Researcher: The target is a DinB family protein from the Bacteroidota/Chlorobiota group. Its site mixes aromatic rings and histidines with charged side chains, so a binder has to cover greasy surfaces without stranding polar groups. We start from an 83-residue minibinder.

Target sequence: MLIPKPALHSVPPYYVHYINLIPETDLITAFNNSTANTLALISSIHSTKENHAYSPNKWTIKQVFNHIIDTERILAYRAFRFSRKDATALAPFNENDYATNDNSNTKTLANLITEYTTVRASTHSLYSHITTDMLNFEGNANNLTVTAQSIGWFIIGHNTHHCNVLQERYLV

Starting binder: SEEEELEIELKILLKIATELNKILKKFEKELDEIENNGKPSPSGFSAAELKVLIKIIYEILDVLFEQISKVMEELEKYNDHFQ

The two are predicted to dock like this:
């Protein structure tokens, strides 16, 4: 089953920017390419740069990559609950608080690659056999109407965005 | 500051887009009720008027989404982990 992008006027407006970063037209294909592209990028980073930040107030490369992982855990959790027709209003999370309180400083990029791969495998399995009814259920996150379909595309767009930030600002 | 002005602009654009999405869903439901259930529009519009309004809202949303993306790109210059 192909899982196309949602209609852009049916998602939270701020998702639109991120979904538009994705050239693929099927979600599973997009997940596979996102995984391959992210691993290729992160594996190319020399270990001497893993704690690099291009400015004193910016995240390190490890913190950016850990943020990709943390965000996917939260979004996949929301997609999972909505796929079960759970109408519970789900709370937002504060990205900066998560980055401030993470343990990415105790990890290498190799450790984070393993964690990313594990989290992505879980997300991928969630969507590989998901039904249309599970995809289309309208859940509530941060007082916005959100579907598992829109979340899947947003996970990839958010991942792509931060990979672009790494390439354009950190690895120049 | 320029960053604070961009943040305010983004909040306003997102709010406008969110309210237009709500109006769009309302009009699409009313159009469906007219065409499939023979019920008059609570907003007082004909099916033909609703079709025009829906089309206009799609066009406005497209413009808003482009502007939202531009503001988000500008904000990224100040904050890489914006989002």
């Amino acid at each position: 089953m192909l899982i196309p992008k949602p209609a852009l006027h049916s998602v939270p407006p701020y998702y639109v920017h991120y979904i538009n970063l994705i050239p693929e037209t099927d979600l599973i294909t997009a997940f596979n390419n996102s995984t391959a592209n992210t691993l290729a990028l992160i594996s190319s980073i020399h270990s001497t740069k893993e704690n690099h930040a291009y400015s004193p107030n910016k995240w390190t490369i490890k913190q950016v990559f850990n943020h990709i992982i943390d965000t996917e855990r939260i979004l996949a959790y929301r997609a999972f609950r909505f796929s079960r027709k759970d109408a519970t209003a789900l709370a937002p999370f504060n990205e900066n608080d998560y980055a401030t309180n993470d343990n990415s400083n105790t990890k290498t990029l190799a450790n984070l690659i393993t964690e990313y791969t594990t989290v992505r495998a879980s997300t991928h399995s969630l969507y590989s056999h998901i039904t249309t009814d599970m995809l289309n259920f309208e859940g509530n996150a941060n007082n916005l109407t959100v579907t598992a379909q829109s979340i899947g595309w947003f996970i990839i767009g958010h991942n792509t965005h931060h990979c672009n930030v790494l390439q354009e600002r950190y690895l120049v | 500051s320029e960053e604070e002005e961009l943040e305010i602009e983004l909040k306003i654009l997102l709010k406008i887009a969110t309210e237009l999405n709500k109006i769009l869903k309302k009009f699409e439901k009313e159009l469906d009720e007219i065409e499939n259930n023979g019920k008059p529009s609570p907003s007082g519009f004909s099916a033909a008027e609703l079709k025009v309004l829906i089309k206009i809202i799609y066009e406005i949303l497209d413009v808003l989404f482009e502007q939202i993306s531009k503001v988000m790109e500008e904000l990224e210059k100040y904050n890489d982990h914006f989002q």

Modeller: Every structure and outcome here is predicted, and no binding has been measured. The binder begins with its first two helices lying along the target's His9 to Tyr18 stretch, and its C-terminal tail reaching toward the target's Trp59 and His67.

Researcher: What do the mutations S69P, M72F and N79E do together?

Modeller: The modelled interaction gets much weaker, and no reliable pose emerges. The binder's Ser69 originally hydrogen-bonds to the target's His17, while Met72 rests against the target's Tyr14, His17 and Tyr18. Proline may disrupt helix 2, though its effect cannot be separated from the others.

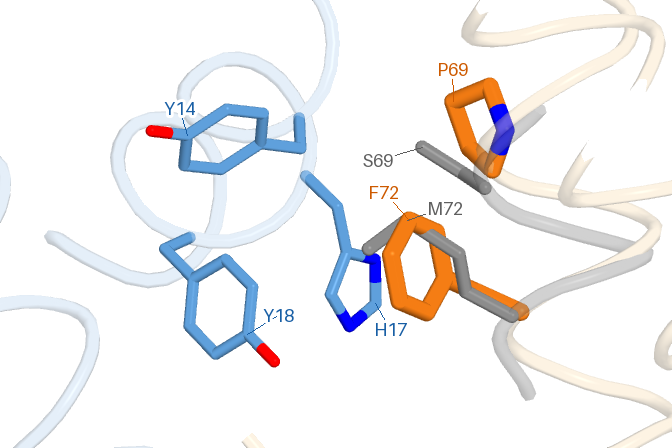
M72F and S69P beside the target's Tyr14, His17 and Tyr18, with old side chains gray, new ones orange and target residues blue. Each close-up shows one of several predicted models, with close polar atoms joined by dashes; a bond that most other predictions lack is treated as absent in the text.

Researcher: Back on the starting design, what about L24W, K25P, L61S and E76N?

Modeller: This variant also weakens the modelled interaction greatly. Pro25, inside helix 1, gives up lysine's salt bridge to the target's Glu138, and Asn76 loses contact with the target's His161. The binder's Phe65, though unchanged, comes away from the target's Leu8 and His9.

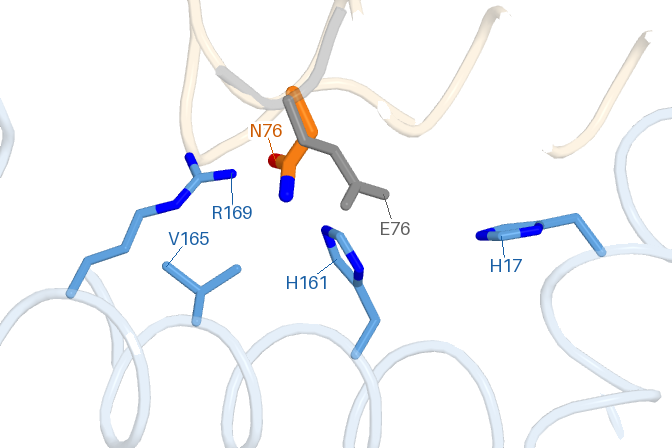
E76N with the target's His17, His161, Val165 and Arg169.

Researcher: And N21Q alone?

Modeller: The modelled interaction gets stronger, making this the running best. Asn21, in the binder's helix 1, only grazes the target. Gln21 hydrogen-bonds to the backbone of the target's His9 and Val11 and lies against His9 and Pro13. One extra methylene apparently brings the amide within reach.

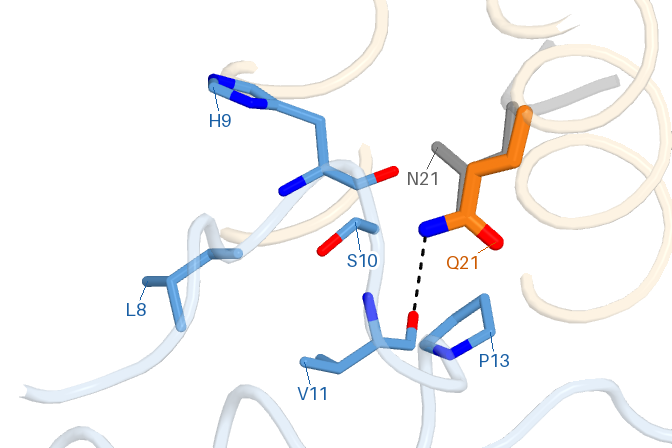
N21Q with the target's Leu8 to Val11 and Pro13.

Researcher: Suppose we add Y58K, D80P and Q83H.

Modeller: Together they strengthen the modelled interaction, and all are carried forward. The binder's Lys58 keeps tyrosine's contact with the target's His9 and adds a backbone hydrogen bond. Pro80 gives up a salt bridge to the target's Arg169 but packs against it. His83 hydrogen-bonds to the target's His67, His158 and His162, plausibly because imidazole can both donate and accept. The credit belongs to the set.

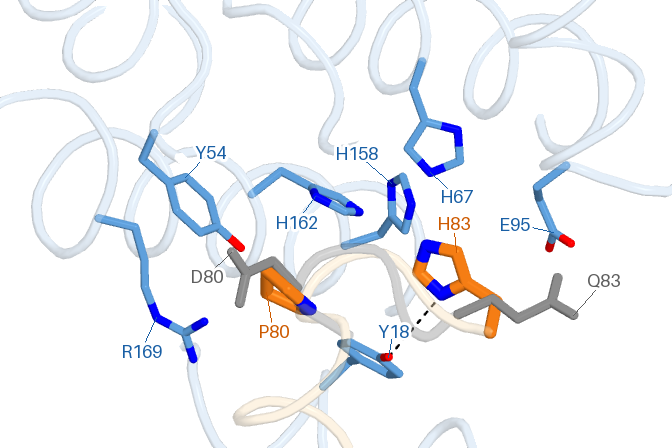
Q83H and D80P with target residues including His67, His158, His162 and Arg169.

Researcher: How does H81D fare?

Modeller: The modelled interaction is essentially unchanged, so His81 stays. In the binder's tail, aspartate keeps the contact with the target's Trp59 and the hydrogen bond to Tyr170, but loses Val64 and His162. The larger ring seems dispensable.

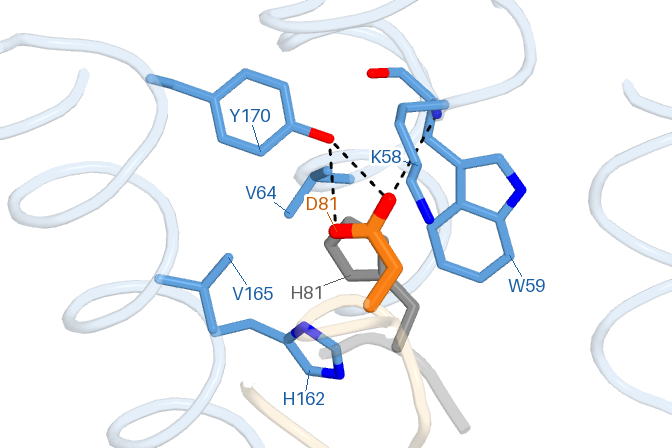
H81D with target residues including Trp59, Val64, His162 and Tyr170.

Researcher: What if H81D comes with K25R, E76T and K77A?

Modeller: Then the modelled interaction is stronger, and this becomes the running best. Arg25 trades the salt bridge with the target's Glu138 for contact with Thr145. At the end of helix 2, Thr76 stays against the target's His161, and the backbone of Ala77 bonds to Arg169. Asp81 now also hydrogen-bonds to the target's Trp59 backbone. Since H81D alone is neutral, the gain probably needs at least one companion.

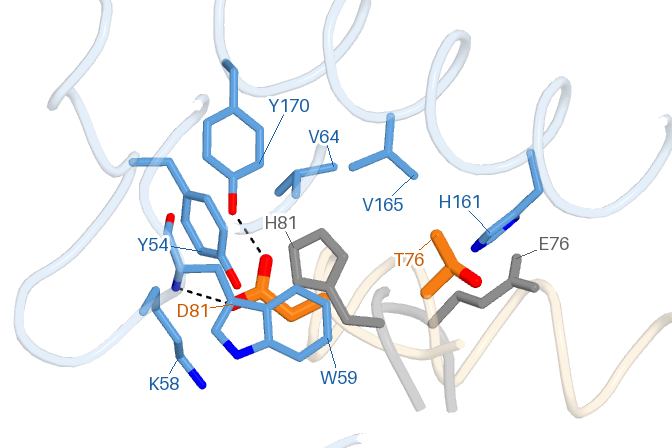
H81D and E76T with target residues including Trp59, His161 and Tyr170.

Researcher: Does L24V matter?

Modeller: It leaves the modelled interaction about level and is not kept. The binder's Leu24 only brushes the target's His9 by now, and the shorter valine makes no lasting contact, so there seems little to lose.

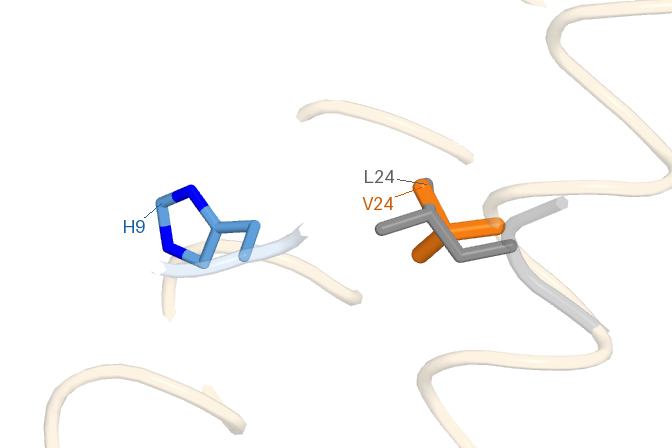
L24V near the target's His9.

Researcher: What happens with D81L?

Modeller: The modelled interaction gets weaker, and Asp81 stays. Leucine sits against the target's Trp59 and Val64, but its side chain cannot replace aspartate's hydrogen bonds to the Trp59 backbone and Tyr170. Those polar partners appear to matter more than added hydrophobic contact.

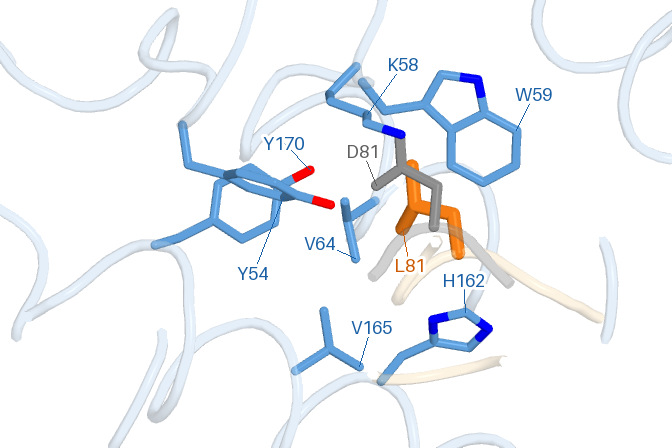
D81L with target residues including Trp59, Val64 and Tyr170.

Researcher: How about A17V, I68L, D81Y and F82Y?

Modeller: A far weaker modelled interaction results. Tyr81 retains aspartate's hydrogen-bond partners, so those bonds alone do not secure a good outcome. The binder's Val17 and Leu68 both touch the target's Pro13, while its Gln21 and Phe65 lose that contact. Crowding around Pro13 is one possible cause.

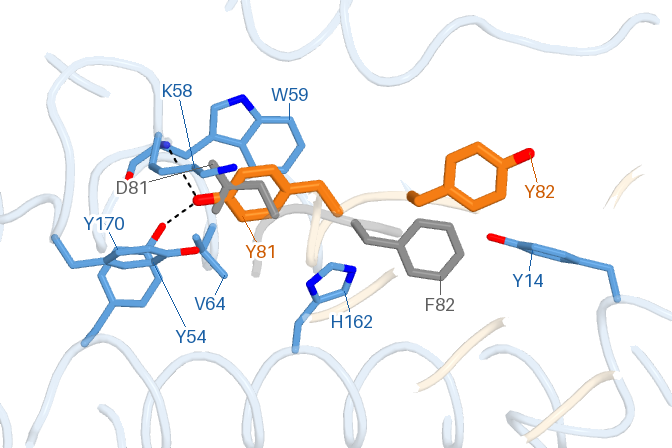
D81Y and F82Y with target residues including Tyr14, Trp59 and Tyr170.

Researcher: And R25W by itself?

Modeller: There is no appreciable shift in the modelled interaction, so Arg25 remains. Tryptophan keeps the contact with the target's Thr145, adds Ser10 and hydrogen-bonds to the His9 backbone. The contacts do not explain why this brings no gain.

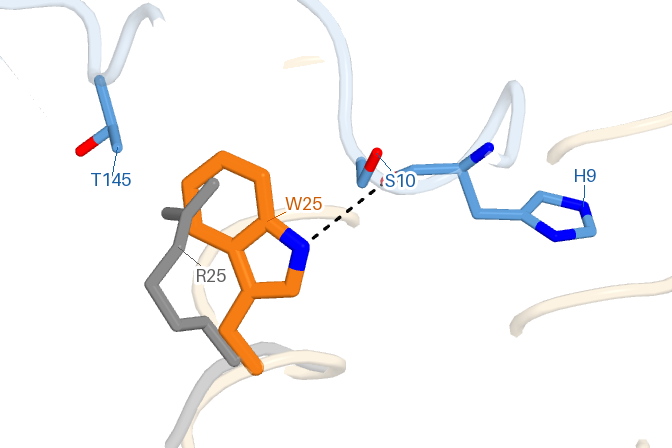
R25W with the target's His9, Ser10 and Thr145.

Researcher: What comes of A17V, L61S and S69H?

Modeller: They make the modelled interaction much weaker. His69 preserves serine's hydrogen bond to the target's His17, and Val17 still meets the target's Pro13. But Ser61 scarcely reaches the target's His9, which leucine packs against, and the binder's Phe65 again leaves Leu8 and His9. Leu61 may support its neighbour one helical turn away.

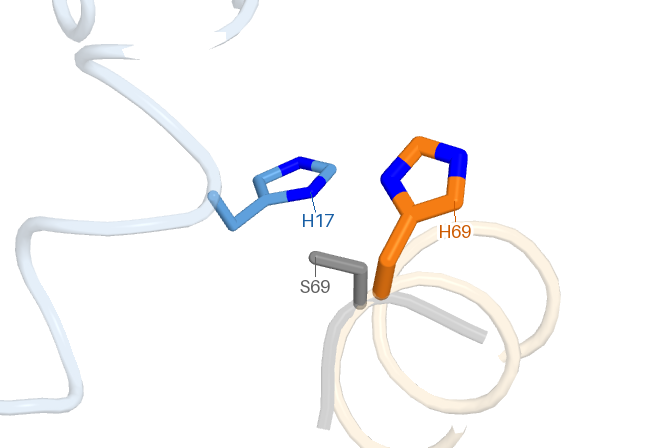
S69H beside the target's His17.

Researcher: Take T18Q, Q21I, K58R and F82Y.

Modeller: The modelled interaction weakens. Ile21 still touches the target's Pro13 but has no amide to bond with the backbone of His9 and Val11, a likely cost given the N21Q result. The binder's Arg58 also loses its bond to His9, and Tyr82 its bond to the target's His161. Gln18 adds contact with Pro13, without rescuing the variant.

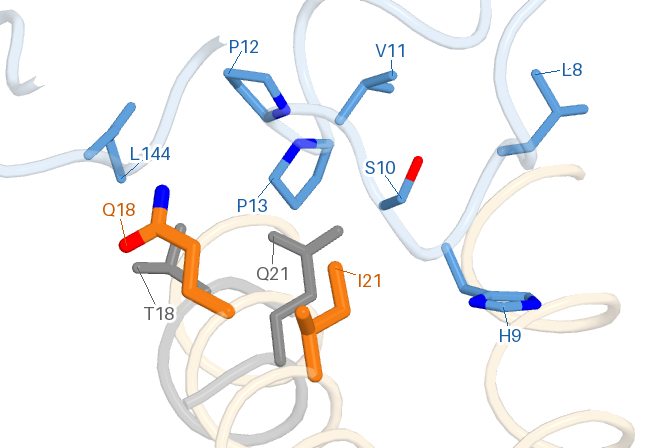
Q21I and T18Q with the target's Leu8 to Pro13 and Leu144.

Researcher: What of L14Q, E73T and D81N?

Modeller: These give a weaker modelled interaction. The binder's Gln14 loses leucine's contact with the target's Pro13, and Thr73 hardly reaches the target's His17. Asn81 bonds to the target's His162 in place of the Trp59 backbone and Tyr170. Any of these could contribute.

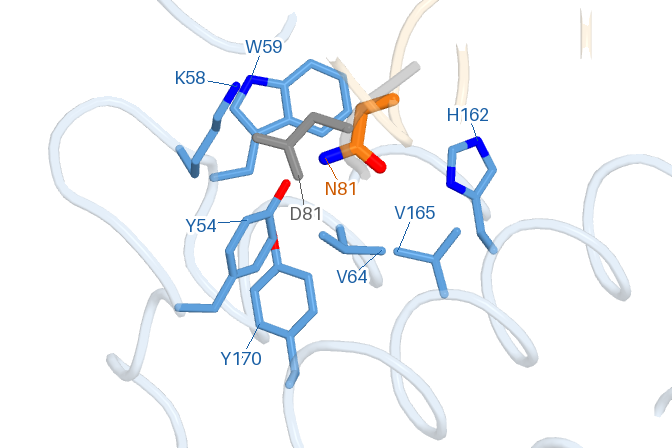
D81N with target residues including Trp59, His162 and Tyr170.

Researcher: Where do K58S, L61Q, F65T and M72I lead?

Modeller: To a weaker modelled interaction. Along the binder's helix 2, Ser58 and Gln61 both let go of the target's His9. Of the target residues that Phe65 covers, Leu8, His9, Pro13 and Val16, threonine keeps only Val16. Ile72 retains methionine's partners, so the stripped patch around His9 is the likelier cause.

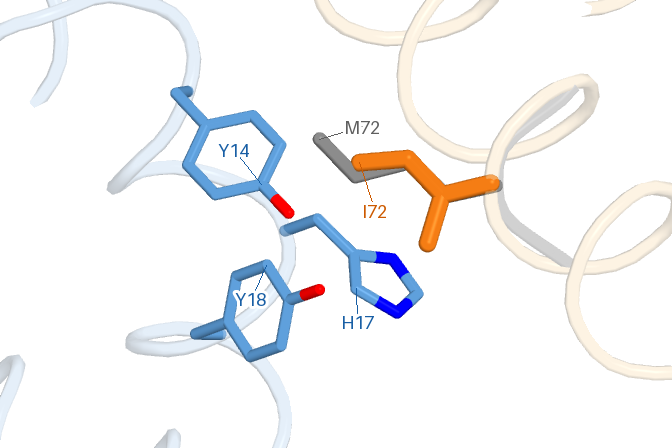
M72I with the target's Tyr14, His17 and Tyr18.

Researcher: And L24T, R25Y and H83N?

Modeller: The modelled interaction comes out weaker. Thr24 makes no steady contact, and Tyr25 swaps the target's Thr145 for a hydrogen bond to Glu138. Asn83 finds hydrogen bonds to the target's Glu95 and His158, but loses the bond to Asn96 and the packing against Trp59 and His67. As positions 24 and 25 tolerate other single mutations, the missing ring is a reasonable suspect.

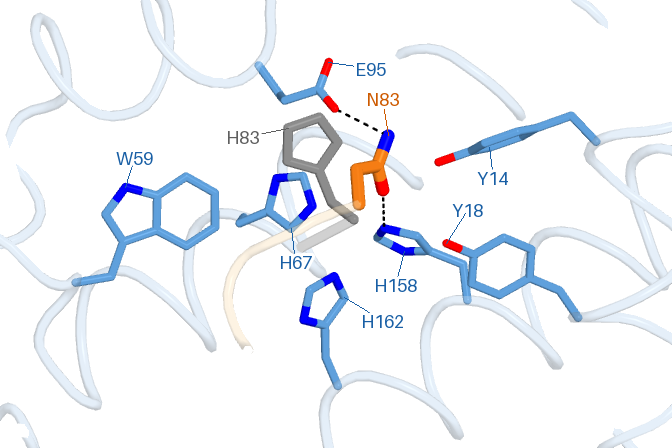
H83N with target residues including Trp59, His67, Glu95 and His158.

Researcher: How do R25K, L61Y, N79H and D81N turn out?

Modeller: The modelled interaction weakens sharply. Lys25 regains the salt bridge to the target's Glu138, but His79 loses asparagine's bond to the target's Tyr54, and Asn81 loses aspartate's hydrogen bonds. Tyr61 still touches the target's His9, yet the binder's Phe65 slips off Leu8 and His9, perhaps displaced by the larger ring.

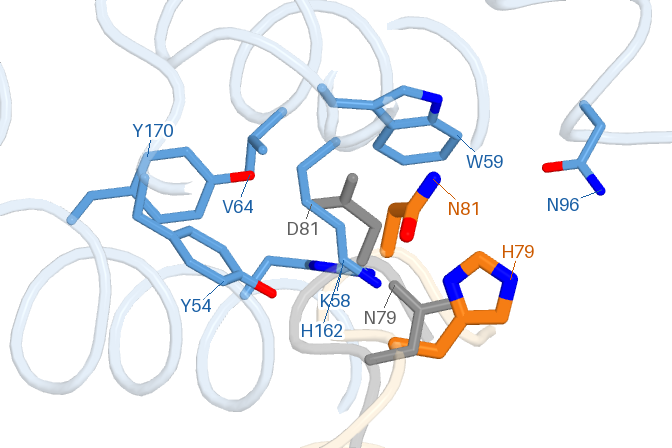
D81N and N79H with target residues including Tyr54, Trp59 and Tyr170.

Researcher: What about L24M, R25N, K58Y and L61W?

Modeller: The modelled interaction is far weaker. The binder's Met24 and Tyr58 both touch the target's His9, while Asn25 loses Thr145. Trp61 spreads over the target's Leu8, His9 and Val16, but Phe65 loses the first two, and Ser69 no longer packs against the target's His17. Tryptophan may compete for the surface Phe65 occupies.

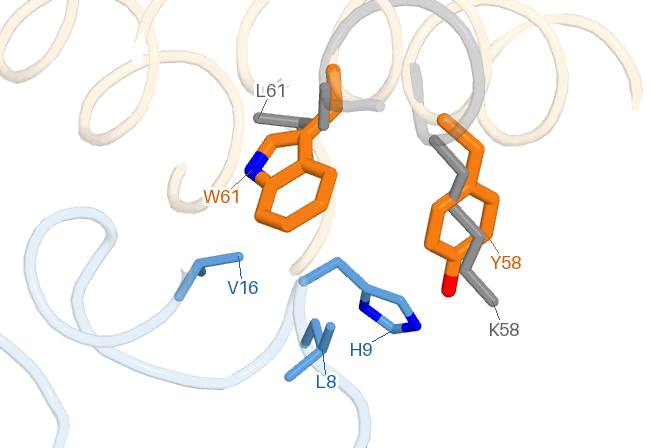
L61W and K58Y with the target's Leu8, His9 and Val16.

Researcher: Which design is best overall?

Modeller: The one carrying N21Q, K25R, Y58K, E76T, K77A, D80P, H81D and Q83H. Its modelled interaction is much stronger than the starting design's, and its interface is predicted with confidence.

Final binder: SEEEELEIELKILLKIATELQKILRKFEKELDEIENNGKPSPSGFSAAELKVLIKIIKEILDVLFEQISKVMEELTAYNPDFH

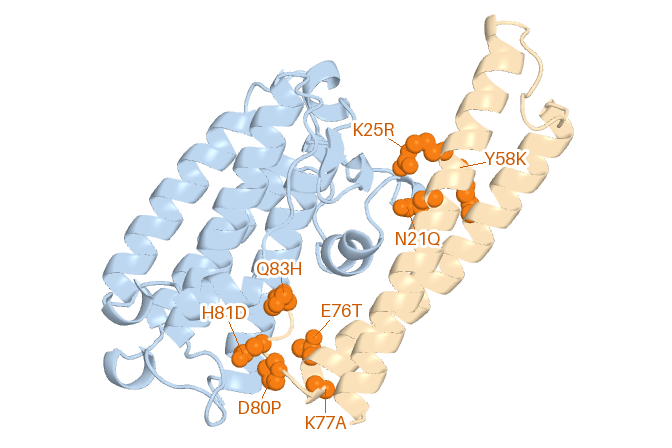
The final complex, target pale blue and binder pale orange, with side chains that differ from the start as orange spheres.

Researcher: So what does this target want from a binder?

Modeller: The predictions favor glutamine at binder position 21, long and polar enough to reach the target's backbone at His9 and Val11. Beside it they favor Leu61 and Phe65, a medium aliphatic side chain and a ring covering the patch around the target's His9. Every variant replacing Leu61 weakens the modelled interaction, although each includes other mutations. Lys58 joins that patch, while Ser69 and Met72 meet the target's His17 with a small hydroxyl and a flexible hydrophobic chain.

In the binder's tail, the predictions favor aspartate or histidine at 81, hydrogen-bonding to the target's Tyr170, and histidine at 83 against the target's His67 and Glu95. Pro80 fits this loop, though it is never tested alone. Binder positions 24 and 25 look more forgiving.

The clearest thing to avoid is a purely hydrophobic side chain at 81. On evidence from combined mutations, the predictions also disfavor proline within the helices, losing the amide at 21, extra bulk around the target's Pro13, and anything that pulls Phe65 off the target's Leu8 and His9.